Fitting a minibinder to a Haemonchus secretory protein

A surface that mixes hydrophobic patches with charged groups poses a chemical problem: a binder must cover the patches without stripping water from polar groups that it leaves unpaired. This site on the 15 kDa excretory/secretory protein of Haemonchus was such a surface.

Target sequence: MFFAFAVLLIALATREAYGESQLNTKFILGSGNQVMFENINKEYNTHLKWDDDLAAKAMVEAVRPHYRLLWNTGDYFTIRNDKLFTKRYVGPLEEKVRLVLLNPFKKYADKLRQLPEGTTYGCNGFFDTDTMPNDNYLYVACVYNIPN

Starting minibinder, 93 residues: DDDDDDDDDDDDLTEEEKERRREFKQRLGENPGFVRLFNLLEKFDKKFKKFKKELKEAKTEEDKEKLKKKVKKEEAKFFARFRRMLEELQERQ

The binder began with three helices against the target, contributing phenylalanines, leucines and salt bridges. All structures and binding effects here were model predictions, and experiments might show something different. Each variant was built on the best design so far, the incumbent, and compared with it.

1. Binder phenylalanine 44, which lay against target Trp71 from helix 2, was changed to histidine. This variant was predicted to bind tighter than the starting design and became the incumbent. His44 still met Trp71, while the binder shifted and its Asp45 left target Leu70. A smaller, more polar ring may have suited this spot, though the contacts did not show why.

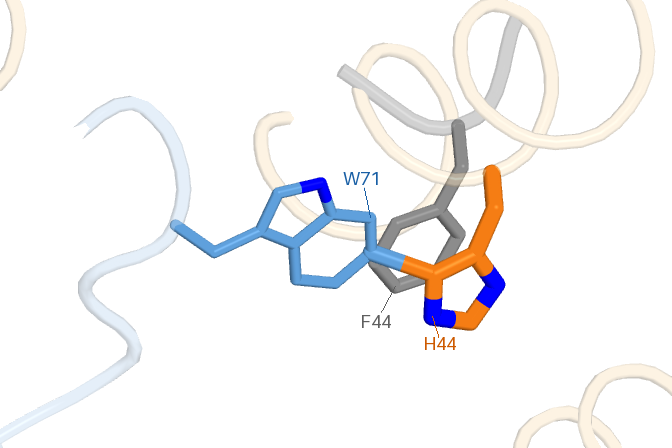
Phenylalanine 44 (gray) to histidine (orange), with target Trp71 (blue). Only one of the repeated predictions is pictured each time, with dashes for its possible hydrogen bonds; some don't hold up in repeat predictions, and the text doesn't count them.

2. Binder leucine 28 to tyrosine in helix 1 was paired with arginine 83 to lysine in helix 3. Leu28 had touched target Thr131, and Arg83 had no regular partner. For predicted binding, the pair was detrimental, and it was dropped. Tyr28 hydrogen-bonded to target Asp128 and Tyr139, and Lys83 reached target Phe27, but the salt bridges of helix 1 were rearranged. That disturbance may have outweighed the new bonds, though neither substitution could be blamed alone.

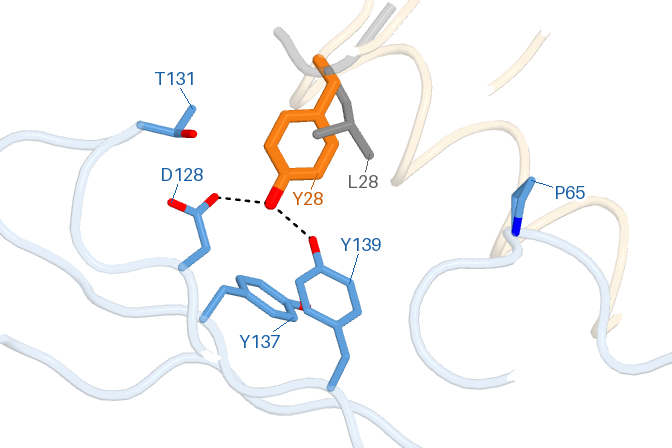
Leucine 28 to tyrosine, with target Asp128, Thr131, Tyr137 and Tyr139.

3. Binder leucine 89 in helix 3, which had no lasting target contact, was changed to tyrosine. The substitution hurt predicted binding severely, and the incumbent stayed. Tyr89 reached target Lys26 and Phe126, but binder Asp45 lost its salt bridge to target Arg64, and binder Phe82 left target Val63. Accommodating the larger ring probably displaced the binder.

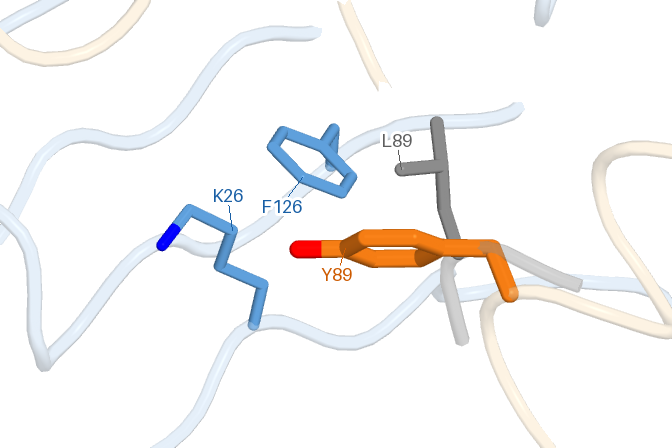
Leucine 89 to tyrosine near target Lys26 and Phe126, with the old binder overlaid on the new pose.

4. Binder phenylalanine 78, resting on target Val60 from helix 3, was changed to valine. The modelled interface was worse than the incumbent's, so Phe78 remained. Val78 made no consistent contact and was presumably too short to replace the ring, even though binder Leu41 moved onto Val60.

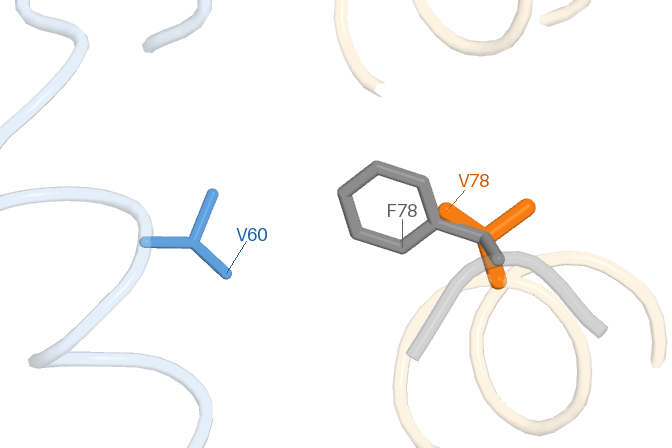
Phenylalanine 78 to valine, with target Val60.

5. Binder aspartate 6 to asparagine was combined with phenylalanine 78 to histidine. Asp6, in the acidic N-terminal tail, had grazed target Arg68, while Phe78 covered target Val60. This variant was predicted to bind more weakly than the incumbent and was discarded. Asn6 met target Arg80, but His78 only brushed target Val60 and Trp71. Lost hydrophobic packing would fit both replacements of Phe78, although the tail substitution could also have contributed.

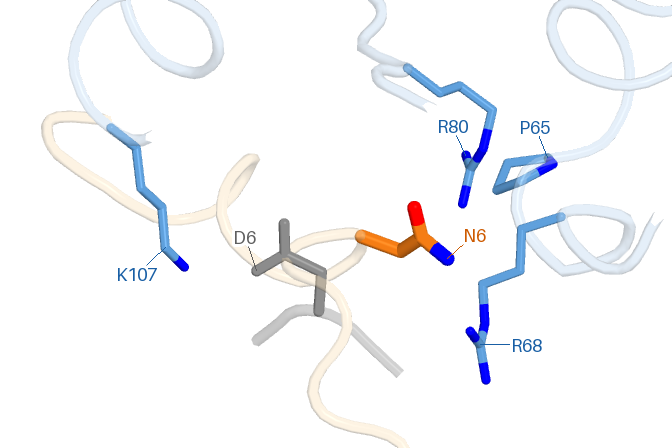
Aspartate 6 to asparagine, with target Pro65, Arg68, Arg80 and Lys107.

6. Binder aspartate 45 in helix 2, salt-bridged to target Arg64, was changed to isoleucine. The effect on computed binding was detrimental, and Asp45 was kept. Ile45 lay against target His66 and Leu70, and other binder residues gained packing on that loop. These gains apparently did not repay the loss of the charge pair.

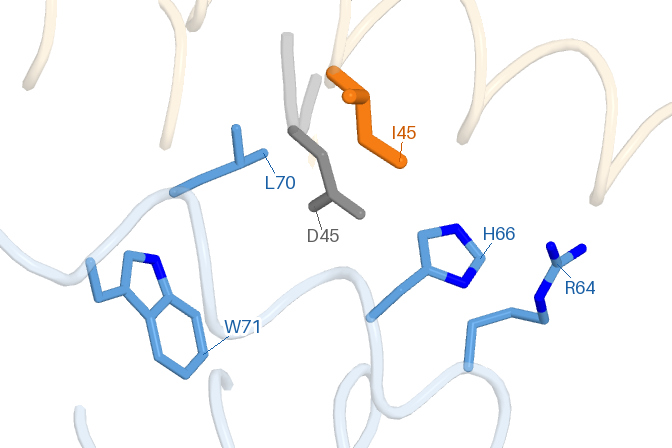
Aspartate 45 to isoleucine, with target Arg64, His66, Leu70 and Trp71.

7. Binder aspartate 9, a tail residue in faint contact with target Asn81, was changed to asparagine. This neither helped nor hurt predicted binding appreciably, so the incumbent stood. Asn9 hydrogen-bonded to Asn81, while binder Leu41 gained target Arg64 and binder Leu86 lost target Phe126. A bond from a presumably mobile tail may have been worth little in competition with water.

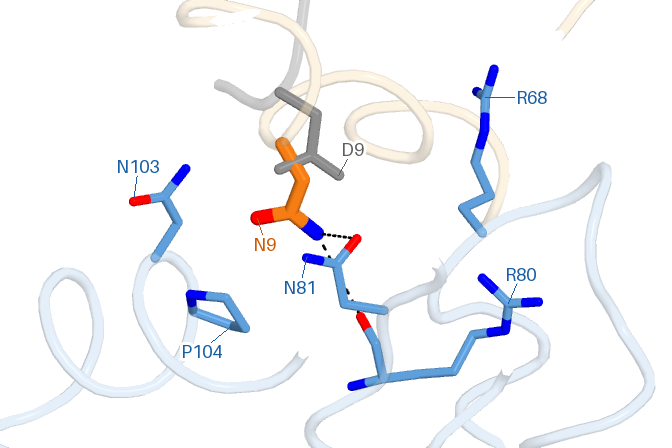
Aspartate 9 to asparagine, with target Arg80, Asn81 and Asn103.

8. Binder valine 71 in helix 3, without a stable target partner, was changed to isoleucine. The predicted interface was about equal to the incumbent's, and Val71 stayed. Ile71 found no partner either, so its extra carbon probably had little to contribute.

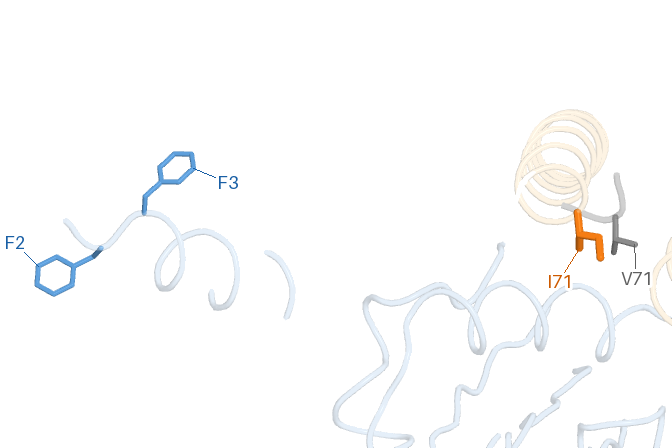
Valine 71 to isoleucine, with target Phe2 and Phe3.

9. Binder arginine 27, which leaned on target Thr131 from helix 1, was changed to valine. Variant and incumbent were expected to bind about equally, and Arg27 was retained. Val27 touched target Thr131 and Met132, suggesting that modest packing served here without a positive charge.

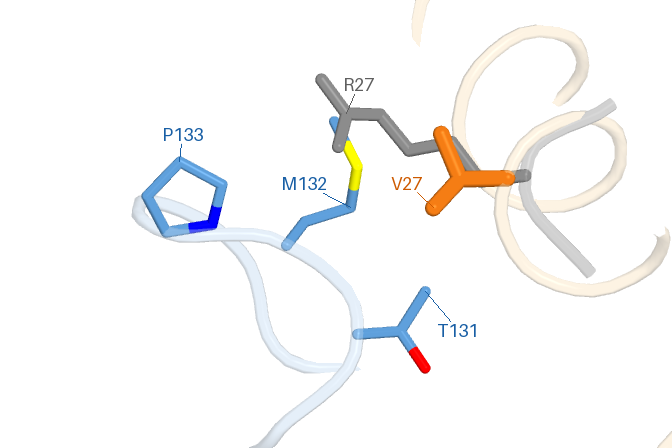
Arginine 27 to valine, with target Thr131, Met132 and Pro133.

10. Binder aspartate 45, the partner of target Arg64, was changed to glutamate. For modelled binding this was detrimental, and it was not adopted. Glu45 lost the salt bridge and only skimmed target Tyr67 and Leu70. Together with the isoleucine result, this suggested that the position depended on side-chain length as well as charge.

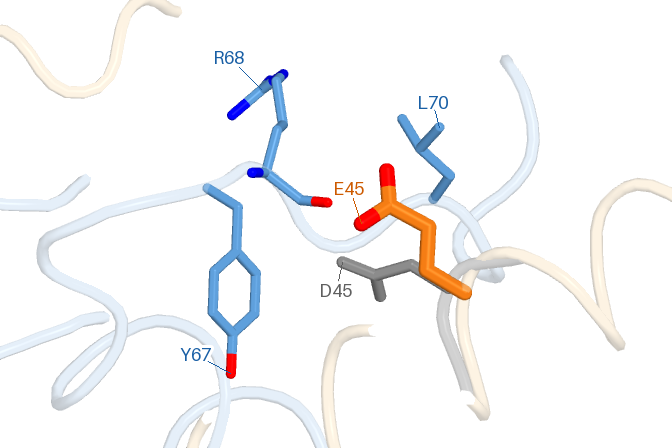
Aspartate 45 to glutamate near target Tyr67, Arg68 and Leu70, with the old binder overlaid on the new pose.

11. Binder glutamine 90, touching target Phe27 and Ile28 from the end of helix 3, was changed to isoleucine. The substitution helped predicted binding and joined His44 in the incumbent. Ile90 kept both contacts and added target Lys26 and Phe126. A branched hydrocarbon probably matched these nonpolar side chains, and the lysine's carbon stem, better than an amide did.

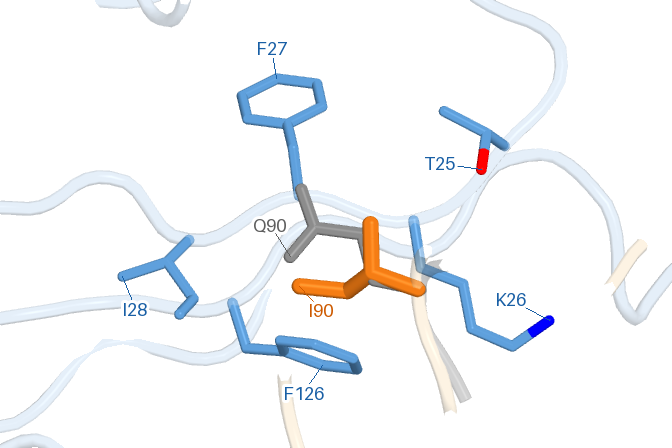
Glutamine 90 to isoleucine, with target Lys26, Phe27, Ile28 and Phe126.

12. Binder arginine 20 in helix 1, which formed a salt bridge with target Asp135, was changed to methionine. The computed interface was worse than the incumbent's, so Arg20 remained. Met20 lay against target Leu84 and Asp135, probably covering part of the acid without balancing its charge.

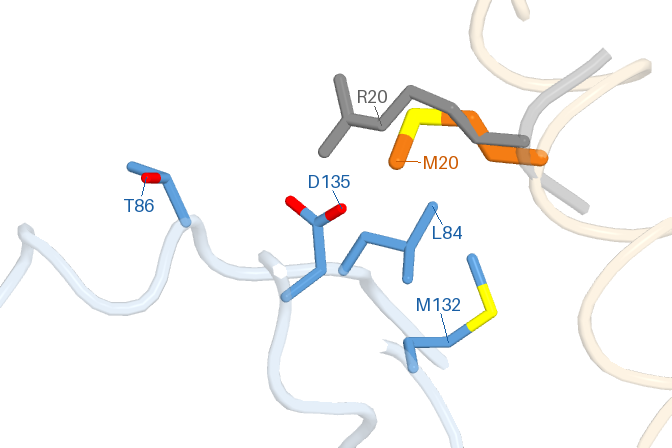
Arginine 20 to methionine, with target Leu84, Thr86, Met132 and Asp135.

13. Binder phenylalanine 24 to tyrosine came with phenylalanine 48 to glutamine. Phe24, in helix 1, had nestled among target Asp128, Thr131, Met132, Tyr137 and Tyr139, while Phe48, in helix 2, by then had no persistent contact. The variant was predicted to bind tighter than the incumbent and replaced it. Tyr24 preserved the packing and hydrogen-bonded to Asp128 and Tyr139. Gln48 met target Leu70 and hydrogen-bonded to target Asn72. Both plausibly satisfied polar groups on the target, but their contributions could not be separated.

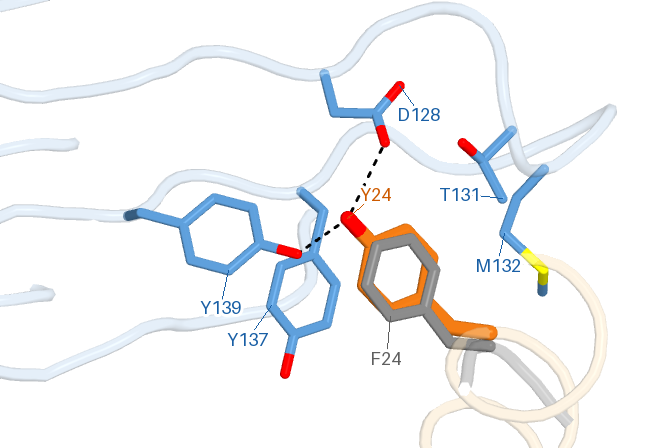
Phenylalanine 24 to tyrosine, with target Asp128, Thr131, Met132, Tyr137 and Tyr139.

14. Binder lysine 52 in helix 2, lying against target Leu70, was changed to glutamine. This was detrimental to predicted binding, and Lys52 stayed. Gln52 lost hold of the target, although both ends of the binder gained contacts. Lysine's longer carbon chain may have been needed to reach the leucine.

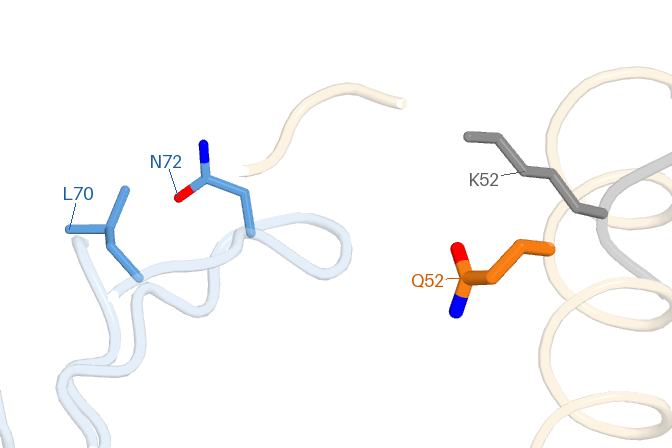
Lysine 52 to glutamine, with target Leu70 and Asn72.

15. Binder phenylalanine 38, set against target Pro65 from helix 2, was changed to isoleucine. The substitution hurt modelled binding and was left out. Ile38 still touched Pro65, but the pose moved and binder Phe34 lost target Phe126. Aromatic faces pair well with proline rings, a fit that isoleucine may not have reproduced.

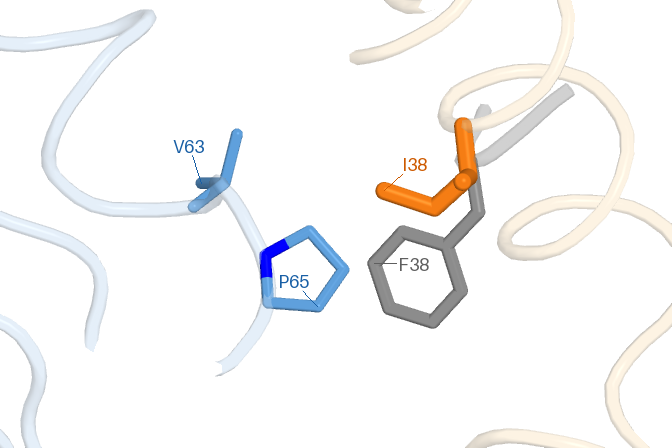
Phenylalanine 38 to isoleucine, with target Val63 and Pro65.

The best design carried His44, Ile90, Tyr24 and Gln48. It was predicted to bind far better than the starting design, with a confidently modelled interface.

Final sequence: DDDDDDDDDDDDLTEEEKERRREYKQRLGENPGFVRLFNLLEKHDKKQKKFKKELKEAKTEEDKEKLKKKVKKEEAKFFARFRRMLEELIERQ

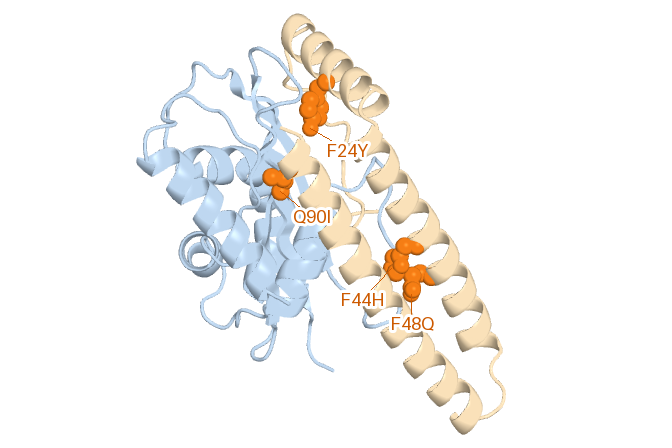
The final complex, with the target pale blue, the binder pale orange and the substituted side chains as orange spheres.

Overall, the predictions favored a hydrophobic face on binder helix 3, with Phe78, Phe79 and Phe82 around target Val60, and Leu86 and Ile90 on target Ile28 and Phe126. On helix 1, they favored binder Arg20 opposite target Asp135 and an aromatic ring at position 24, where tyrosine could bond to target Asp128 and Tyr139. Along the target loop from Arg64 to Asn72, the preferred binder residues were aromatic Phe38, polar His44, short acidic Asp45 and long Lys52, with Gln48 supported only in combination with Tyr24.

The predictions disfavored shrinking binder Phe38 or Phe78, neutralizing Arg20, lengthening Asp45 or making it hydrophobic, shortening Lys52, and placing tyrosine at position 89. New contacts generally did not pay when they came at the expense of an established salt bridge.